# Editing a minibinder against a Chloroflexota retroviral aspartyl protease

The target is a retroviral aspartyl protease from Chloroflexota, or possibly one domain of it.

Target sequence: MGTVYQTIEVGSLQGGAMIELETIVDTGAADSVMPSGVLAELGILPVEEISCTLADGSTVDWGYGSAMIRIDGRQWPCPVIFGPDDLESYLLGATTLEIFKLTVDPVNNQLRPVTTSRLGWGGSV

Starting minibinder: SRLRRRLIDLLREFIRRHSKEMMRASSEHRQIFVYVLIILSMLANGIDDPDALAEIASALDEAVDEDPDLDRDVRSELRSILRELGDLLDADDD

This is the structural model for those sequences.
């Protein structure tokens, strides 16, 4: 399975302009990660801090909050980790996929709707 | 409003105290944590969408009720938060 990319729109929960971001779908990551500066320019600020464990076993405290995420015309508030400004890739994590009831199609390297999801996160998303 | 501010404080305290445990939790515990974060984010940002808040509150209530392994103190905190949220939604439903 190759790398799965997904273009999303991200904006403030208060409304206003949204921007398009190309993300890498990472089902191994629980939360989406985006650069703090990009989120701040949209008026998206953390509401708390969360401890993150890095690949080398060390821990850091990063901001944690929610952004309005729109995928294919549907939008819902999603958690987001405020990563460093020099992030090379924006990650779309498993929580957001579950909210939008999406799964990876490994044949086509794209997201597709979960065909049997009757209940899930995000309500009518 | 005074109810909104108190609820924001309760939600922030919950996340601060329980984030480490909830990040390691099963998918059921993680859903609870995520719902709390979304409610906090909506309230802290002044979002006035009672239908969306009610929907998420209902999902949180169900997740708490259906999780037999949830720590007793955490369950008690969440039920208190849900009662306060219900009070907020009832006050706005005029």
């Amino acid at each position: 399975m190759g790398t799965v990319y997904q273009t999303i729109e991200v904006g403030s929960l208060q409304g206003g302009a949204m921007i398009e971001l190309e993300t890498i779908v990472d089902t191994g990551a629980a939360d989406s990660v985006m650069p703090s500066g990009v989120l701040a320019e949209l008026g998206i600020l953390p509401v708390e801090e969360i401890s993150c464990t890095l690949a080398d076993g060390s821990t850091v405290d990063w901001g944690y909050g929610s952004a309005m995420i729109r995928i294919d015309g549907r939008q819902w508030p999603c958690p987001v980790i405020f990563g460093p400004d020099d992030l090379e890739s924006y990650l779309l994590g498993a929580t957001t996929l579950e909210i939008f009831k999406l799964t990876v199609d490994p044949v086509n390297n794209q997201l597709r709707p979960v065909t049997t999801s009757r209940l899930g996160w995000g309500g009518s998303v | 409003s005074r109810l909104r501010r108190r609820l924001i404080d309760l939600l922030r305290e919950f996340i601060r105290r329980h984030s480490k445990e909830m990040m390691r939790a099963s998918s059921e515990h993680r859903q609870i944590f995520v719902y709390v974060l979304i409610i906090l984010s909506m309230l802290a940002n002044g979002i006035d969408d009672p239908d969306a808040l009610a929907e998420i509150a209902s999902a949180l209530d169900e997740a708490v009720d259906e999780d037999p392994d949830l720590d007793r103190d955490v369950r008690s905190e969440l039920r208190s938060i849900l009662r306060e949220l219900g009070d907020l939604l009832d006050a706005d439903d005029d």

Every structure and binding outcome here is a computed prediction, with no experimental measurement behind it.

## Helix 2 and the tail

Is S41Y, in the binder's second helix, harmful or helpful to the complex?

Result: Predicted to be very harmful.

The binder's S41 sits snugly against the target's S66, hydrogen bonding to both its side chain and its backbone. With tyrosine there, no reliable bound arrangement emerges. A bulky ring probably cannot fit where serine's short reach places a hydroxyl so neatly. The starting design remains the baseline.

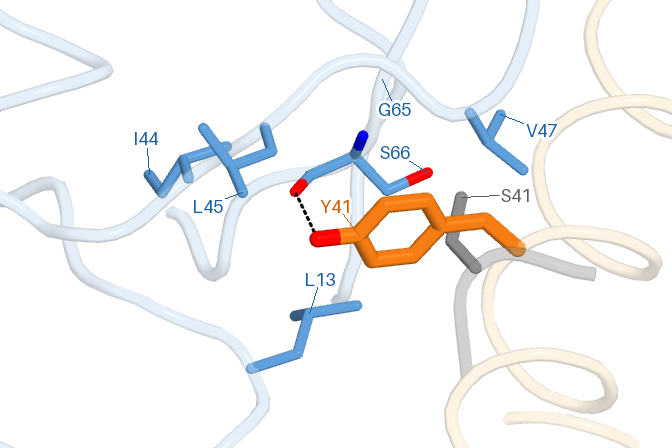
S41Y near the target's V47, G65 and S66, with the old side chain in gray, the new one in orange and target residues in blue. Only one of the repeated predictions is pictured each time, with dashes for its possible hydrogen bonds; some don't hold up in repeat predictions, and the text doesn't count them.

Would D94Q, at the binder's C-terminus, loosen its grip on the target?

Result: No, the predicted grip stays about the same.

Neither aspartate nor glutamine makes a lasting target contact from this terminal loop, so removing the side chain's charge has little to act on. The edit is not kept.

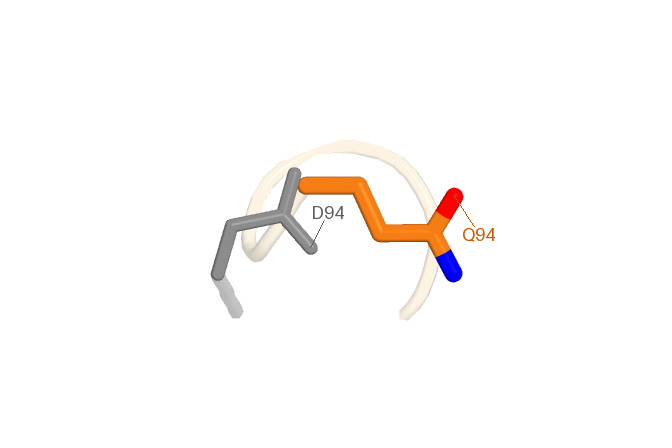
D94Q, with no target residue close enough to draw.

Is R30Q, in helix 2, a gain, a loss or neutral for binding?

Result: A large predicted loss.

The binder's R30 rests against A30 in a target loop, while the glutamine variant has no dependable docked position. Glutamine is shorter and uncharged, so arginine's reach, its positive charge or both may matter here. The baseline keeps R30.

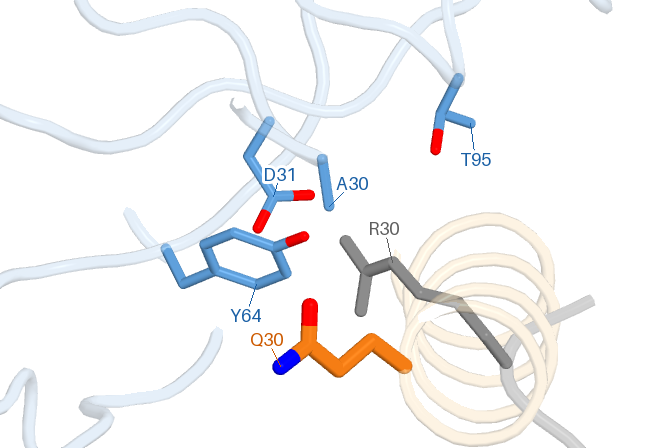
R30Q beside the target's A30, D31, Y64 and T95.

## The target strand at V47 and E48

How does R12K, in the binder's first helix, change binding?

Result: It erodes predicted binding.

The binder's R12 forms a salt bridge with the target's E48 and a hydrogen bond to the backbone of the target's V47. Lysine preserves the charge, yet the complex can no longer be modelled with confidence. The likely difference is arginine's broad guanidinium group, which can serve several partners at once more easily than lysine's single amine. R12 stays.

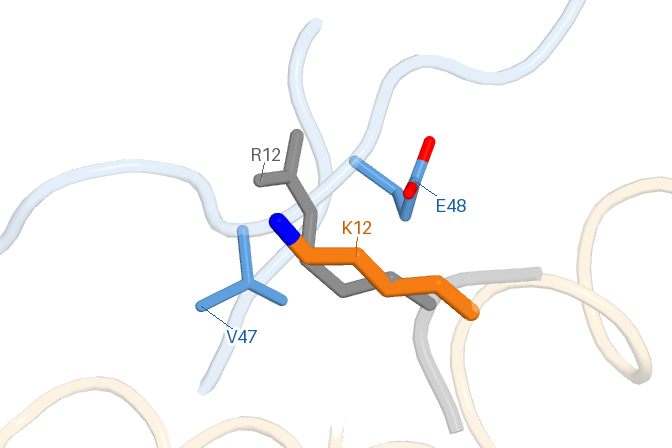
R12K next to the target's V47 and E48.

## Along helix 2 and into helix 3

Is M42Y, in helix 2, likely to hurt the interaction?

Result: No, it is predicted to help a great deal.

The binder's M42 only grazes the target's L13. Tyrosine settles against both L13 and the target's P77. Its broad, rigid ring plausibly covers these nonpolar side chains better than a slender, flexible methionine, and aromatic rings often pair well with proline. M42Y is carried forward as the new baseline.

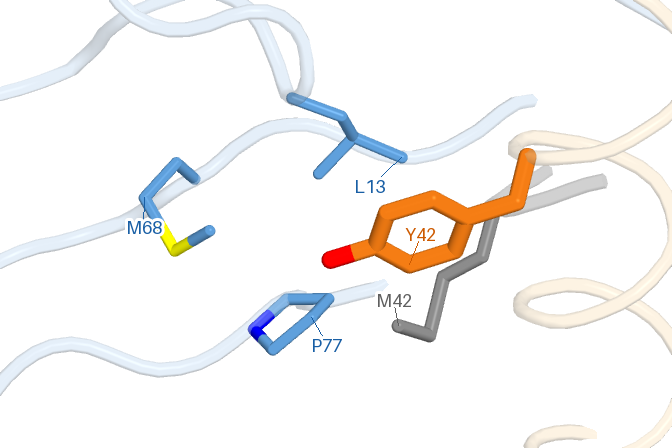
M42Y among the target's L13, M68 and P77.

Does I38L, a turn earlier in the same helix, leave binding increased, decreased or unchanged?

Result: Decreased, according to the prediction.

Isoleucine and leucine both lie against the target's P77, so the local contact does not explain the drop. Elsewhere, the binder's E55 loses touch with the target's W76. Moving the side chain's branch point may shift how the binder sits. I38 is retained.

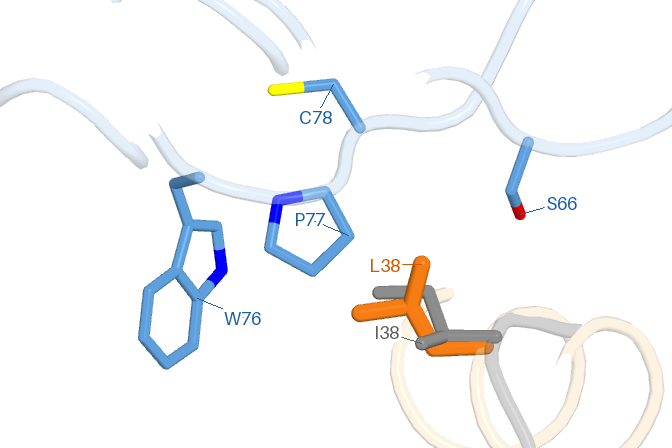
I38L near the target's S66, W76, P77 and C78.

Is V34K, also in helix 2, harmful or helpful to the complex?

Result: Harmful, as modelled.

In the baseline, the binder's V34 nestles against the target's P79 and W121. Lysine keeps P79 and reaches the target's T95 and I99, but gives up W121. The binder's Q31 and Y35 also lose W121, and its S27 loses a hydrogen bond to the target's E98. A long, charged side chain seems to unsettle this largely nonpolar patch despite finding new neighbors. V34 stays.

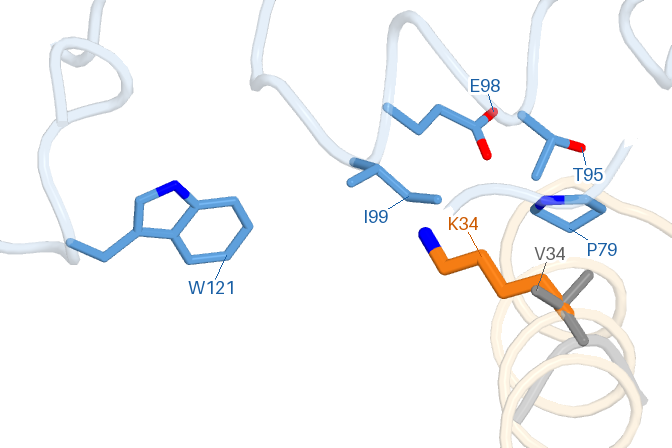
V34K with the target's P79, T95, E98, I99 and W121.

Would E62A, in the binder's third helix, weaken its hold?

Result: No, the predicted hold is essentially unchanged.

Neither glutamate nor alanine engages the target consistently here. Alanine suits a helix, and trimming the acid removes no stable target contact. The baseline stands.

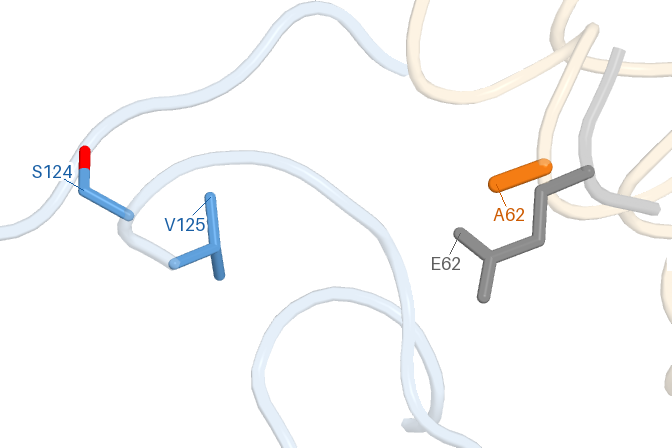
E62A near the target's S124 and V125.

Is Y42D, back in helix 2, a gain, a loss or neutral?

Result: A large loss in predicted binding.

The binder's Y42 covers the target's L13 and P77, whereas aspartate yields no trustworthy model of the complex. Short and charged, it probably cannot replace the ring's nonpolar surface, and would be costly to bury beside leucine and proline. The edit is dropped.

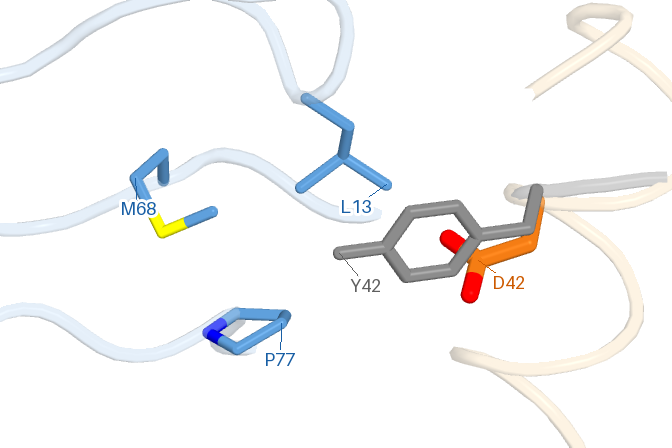
Y42D, laid onto the earlier design's pose, near the target's L13, M68 and P77.

What does Y42I, at the same binder position, do to binding?

Result: It sharply erodes predicted binding.

Isoleucine merely brushes the target's L13 and no longer reaches its P77. The binder's S27 also loses its hydrogen bond to the target's E98, and its Q31 and V34 part from the target's W121. Since methionine, aspartate and isoleucine all fare much worse than tyrosine, this site appears to need the ring's size and shape, beyond simple hydrophobicity. Y42 is kept.

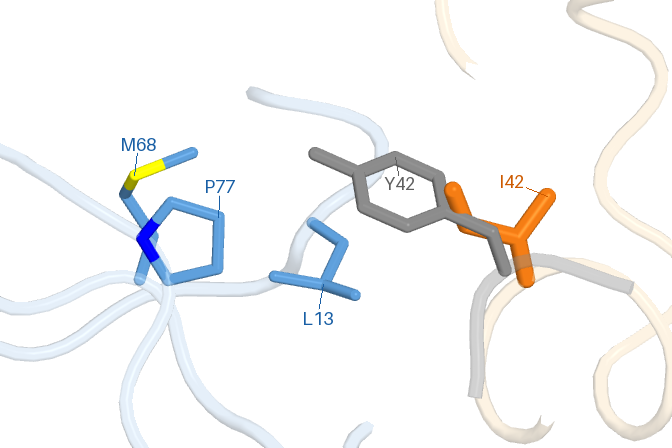
Y42I beside the target's L13, M68 and P77.

## Helices 1 and 2 around the target's Y64

Is S19Y, in helix 1, likely to hurt the interaction?

Result: No, it is expected to help.

The binder's S19 has no persistent partner on the target. Tyrosine spans the gap, laying its ring against the target's I50 and Y64 and hydrogen bonding to its D31. That mix of nonpolar surface and a nearby acid seems well matched to a ring tipped with a hydroxyl.

The binder's R12 also gains close contact with the target's E48, and its I15 with the target's Y64. In exchange, the binder's M23 leaves the target's I50, and its E55 leaves the target's W76. S19Y joins M42Y in the baseline.

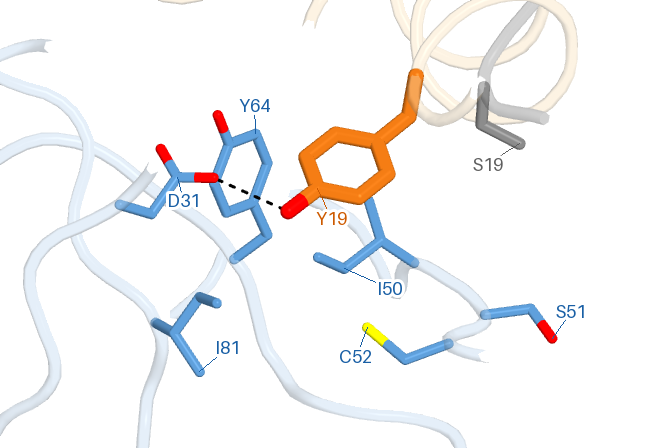
S19Y among the target's D31, I50, Y64 and I81.

With L40Y, in helix 2, is binding increased, decreased or unchanged?

Result: Greatly decreased in the prediction.

The binder's L40 leans on the target's V47. Tyrosine keeps that contact and adds a hydrogen bond to the target's E48. The binder's V34, Y42 and E55 also pick up contacts with the target's T95, P77 and W76, respectively.

However, the binder's R12 loses its hydrogen bond to the target's V47 backbone, and both R12 and the binder's I15 lose their close fit against E48. The larger ring probably crowds helix 1 off this strand, costing more than the new contacts repay. L40 remains.

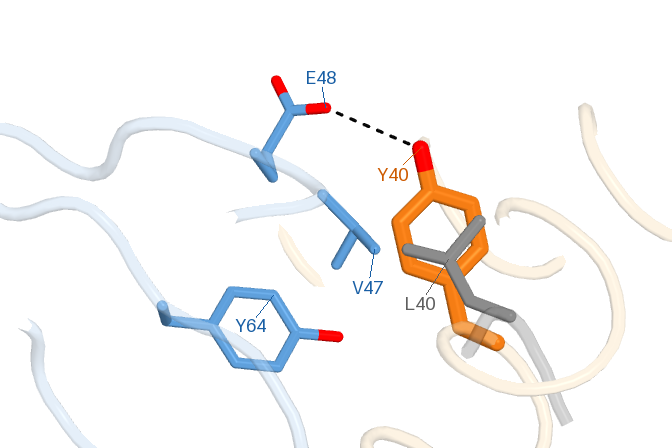
L40Y near the target's V47, E48 and Y64.

## Helix 1 and the start of helix 2

Is L3A, near the binder's N-terminus, harmful or helpful?

Result: Neither; it is predicted to be roughly neutral.

This position in helix 1 makes no sustained target contact as leucine or alanine, which fits the lack of effect. The edit is not adopted.

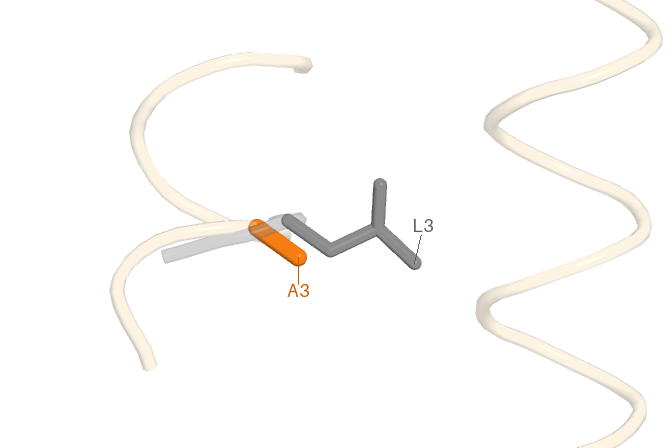
L3A, with no target residue near enough to show.

Would S27A, early in helix 2, loosen the binder's grip?

Result: No, the modelled grip holds about steady.

The binder's S27 hydrogen bonds to the target's E98, while alanine, lacking the hydroxyl, only skims that residue. The bond appears dispensable, perhaps because water can replace it. Its loss alone is therefore unlikely to explain the V34K and Y42I outcomes. The baseline is unchanged.

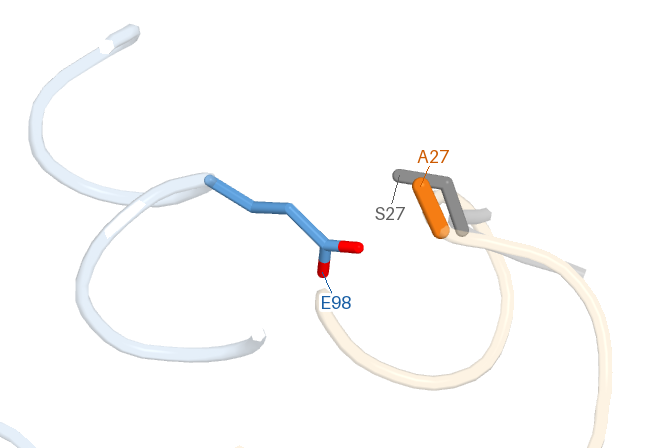
S27A next to the target's E98.

Is R17K, in helix 1, a gain, a loss or neutral?

Result: Neutral for predicted binding.

Neither side chain holds a regular contact with the target. The same swap was costly at the binder's R12, where arginine has specific partners, so how conservative an edit is depends on its site. R17 stays.

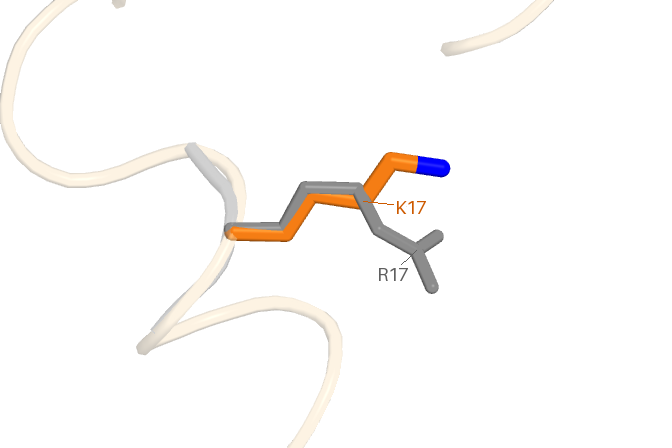
R17K, with no target residue within drawing range.

How does K20R, further along helix 1, change binding?

Result: It leaves predicted binding about as is.

The binder's K20 lightly touches the target's C52, and arginine makes similarly faint contact with the target's S51 and T53. Trading one glancing contact for another seems to matter little, and the edit is not carried forward.

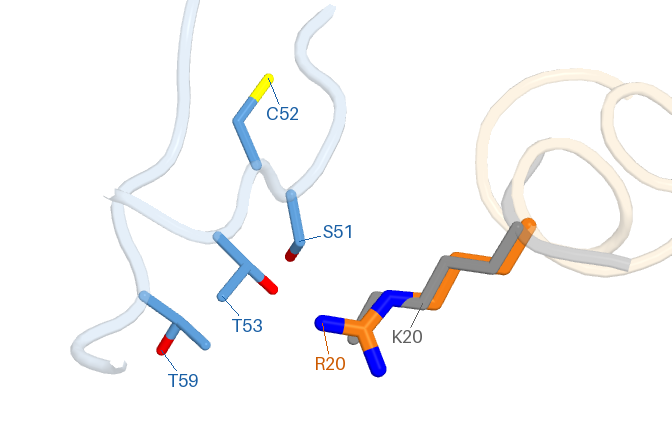
K20R near the target's S51, C52, T53 and T59.

Is K20T, at that same position, likely to hurt the interaction?

Result: No, the interaction is predicted to stay much the same.

Threonine exchanges lysine's slight contact with the target's C52 for one with its S51. The binder's S27 loses its hydrogen bond to the target's E98, again without evident cost. Position 20 appears to need neither length nor positive charge. The baseline keeps K20.

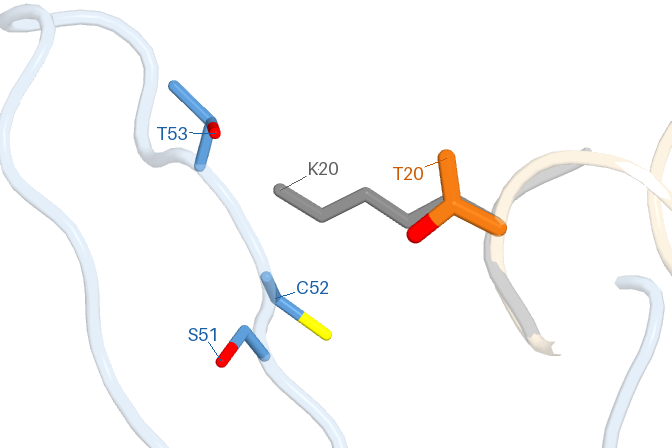
K20T beside the target's S51, C52 and T53.

## The whole interface

The best design carries M42Y and S19Y. It is predicted to bind far better than the starting design, with a confidently modelled interface.

Final minibinder: SRLRRRLIDLLREFIRRHYKEMMRASSEHRQIFVYVLIILSYLANGIDDPDALAEIASALDEAVDEDPDLDRDVRSELRSILRELGDLLDADDD

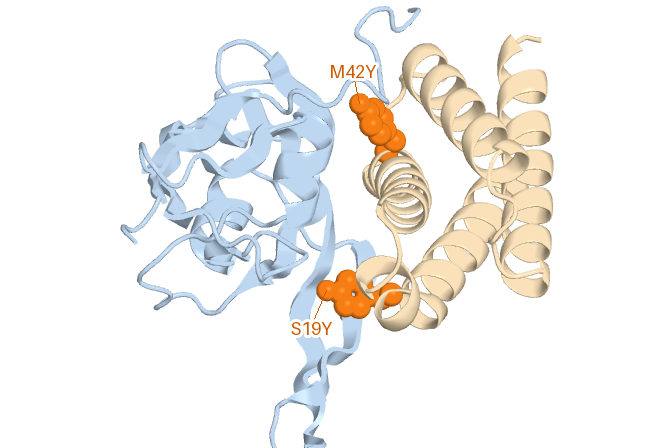
The final complex, with the target in pale blue, the binder in pale orange and the side chains changed by S19Y and M42Y as orange spheres.

The predictions favor an interface carried by the binder's first two helices, with tyrosine at two sites. The binder's Y19 meets the target's I50, Y64 and D31. Its Y42 lies against the target's L13, though its contact with P77 is not consistent across models.

They also favor arginine at binder positions 12 and 30. In the final model, R12 engages the target's E48 and V47 backbone, and R30 forms a salt bridge with the target's E98. Along helix 2, the preference is for compact side chains: nonpolar V34, I38 and L40 against the target's P79, P77 and V47, and a small, polar S41 bonded to its S66. The binder's I15, R16, M23, F33, L37, A44, N45 and I47 also contact the target, but their preferences are untested.

Binder positions 3, 17, 20, 27, 62 and 94 tolerate the edits tried. The predictions argue against bulky rings at 40 or 41, lysine at 12 or 34, glutamine at 30, leucine at 38 and giving up the ring at 42. Added bulk is favored where it fills open space and leaves the main contacts in place.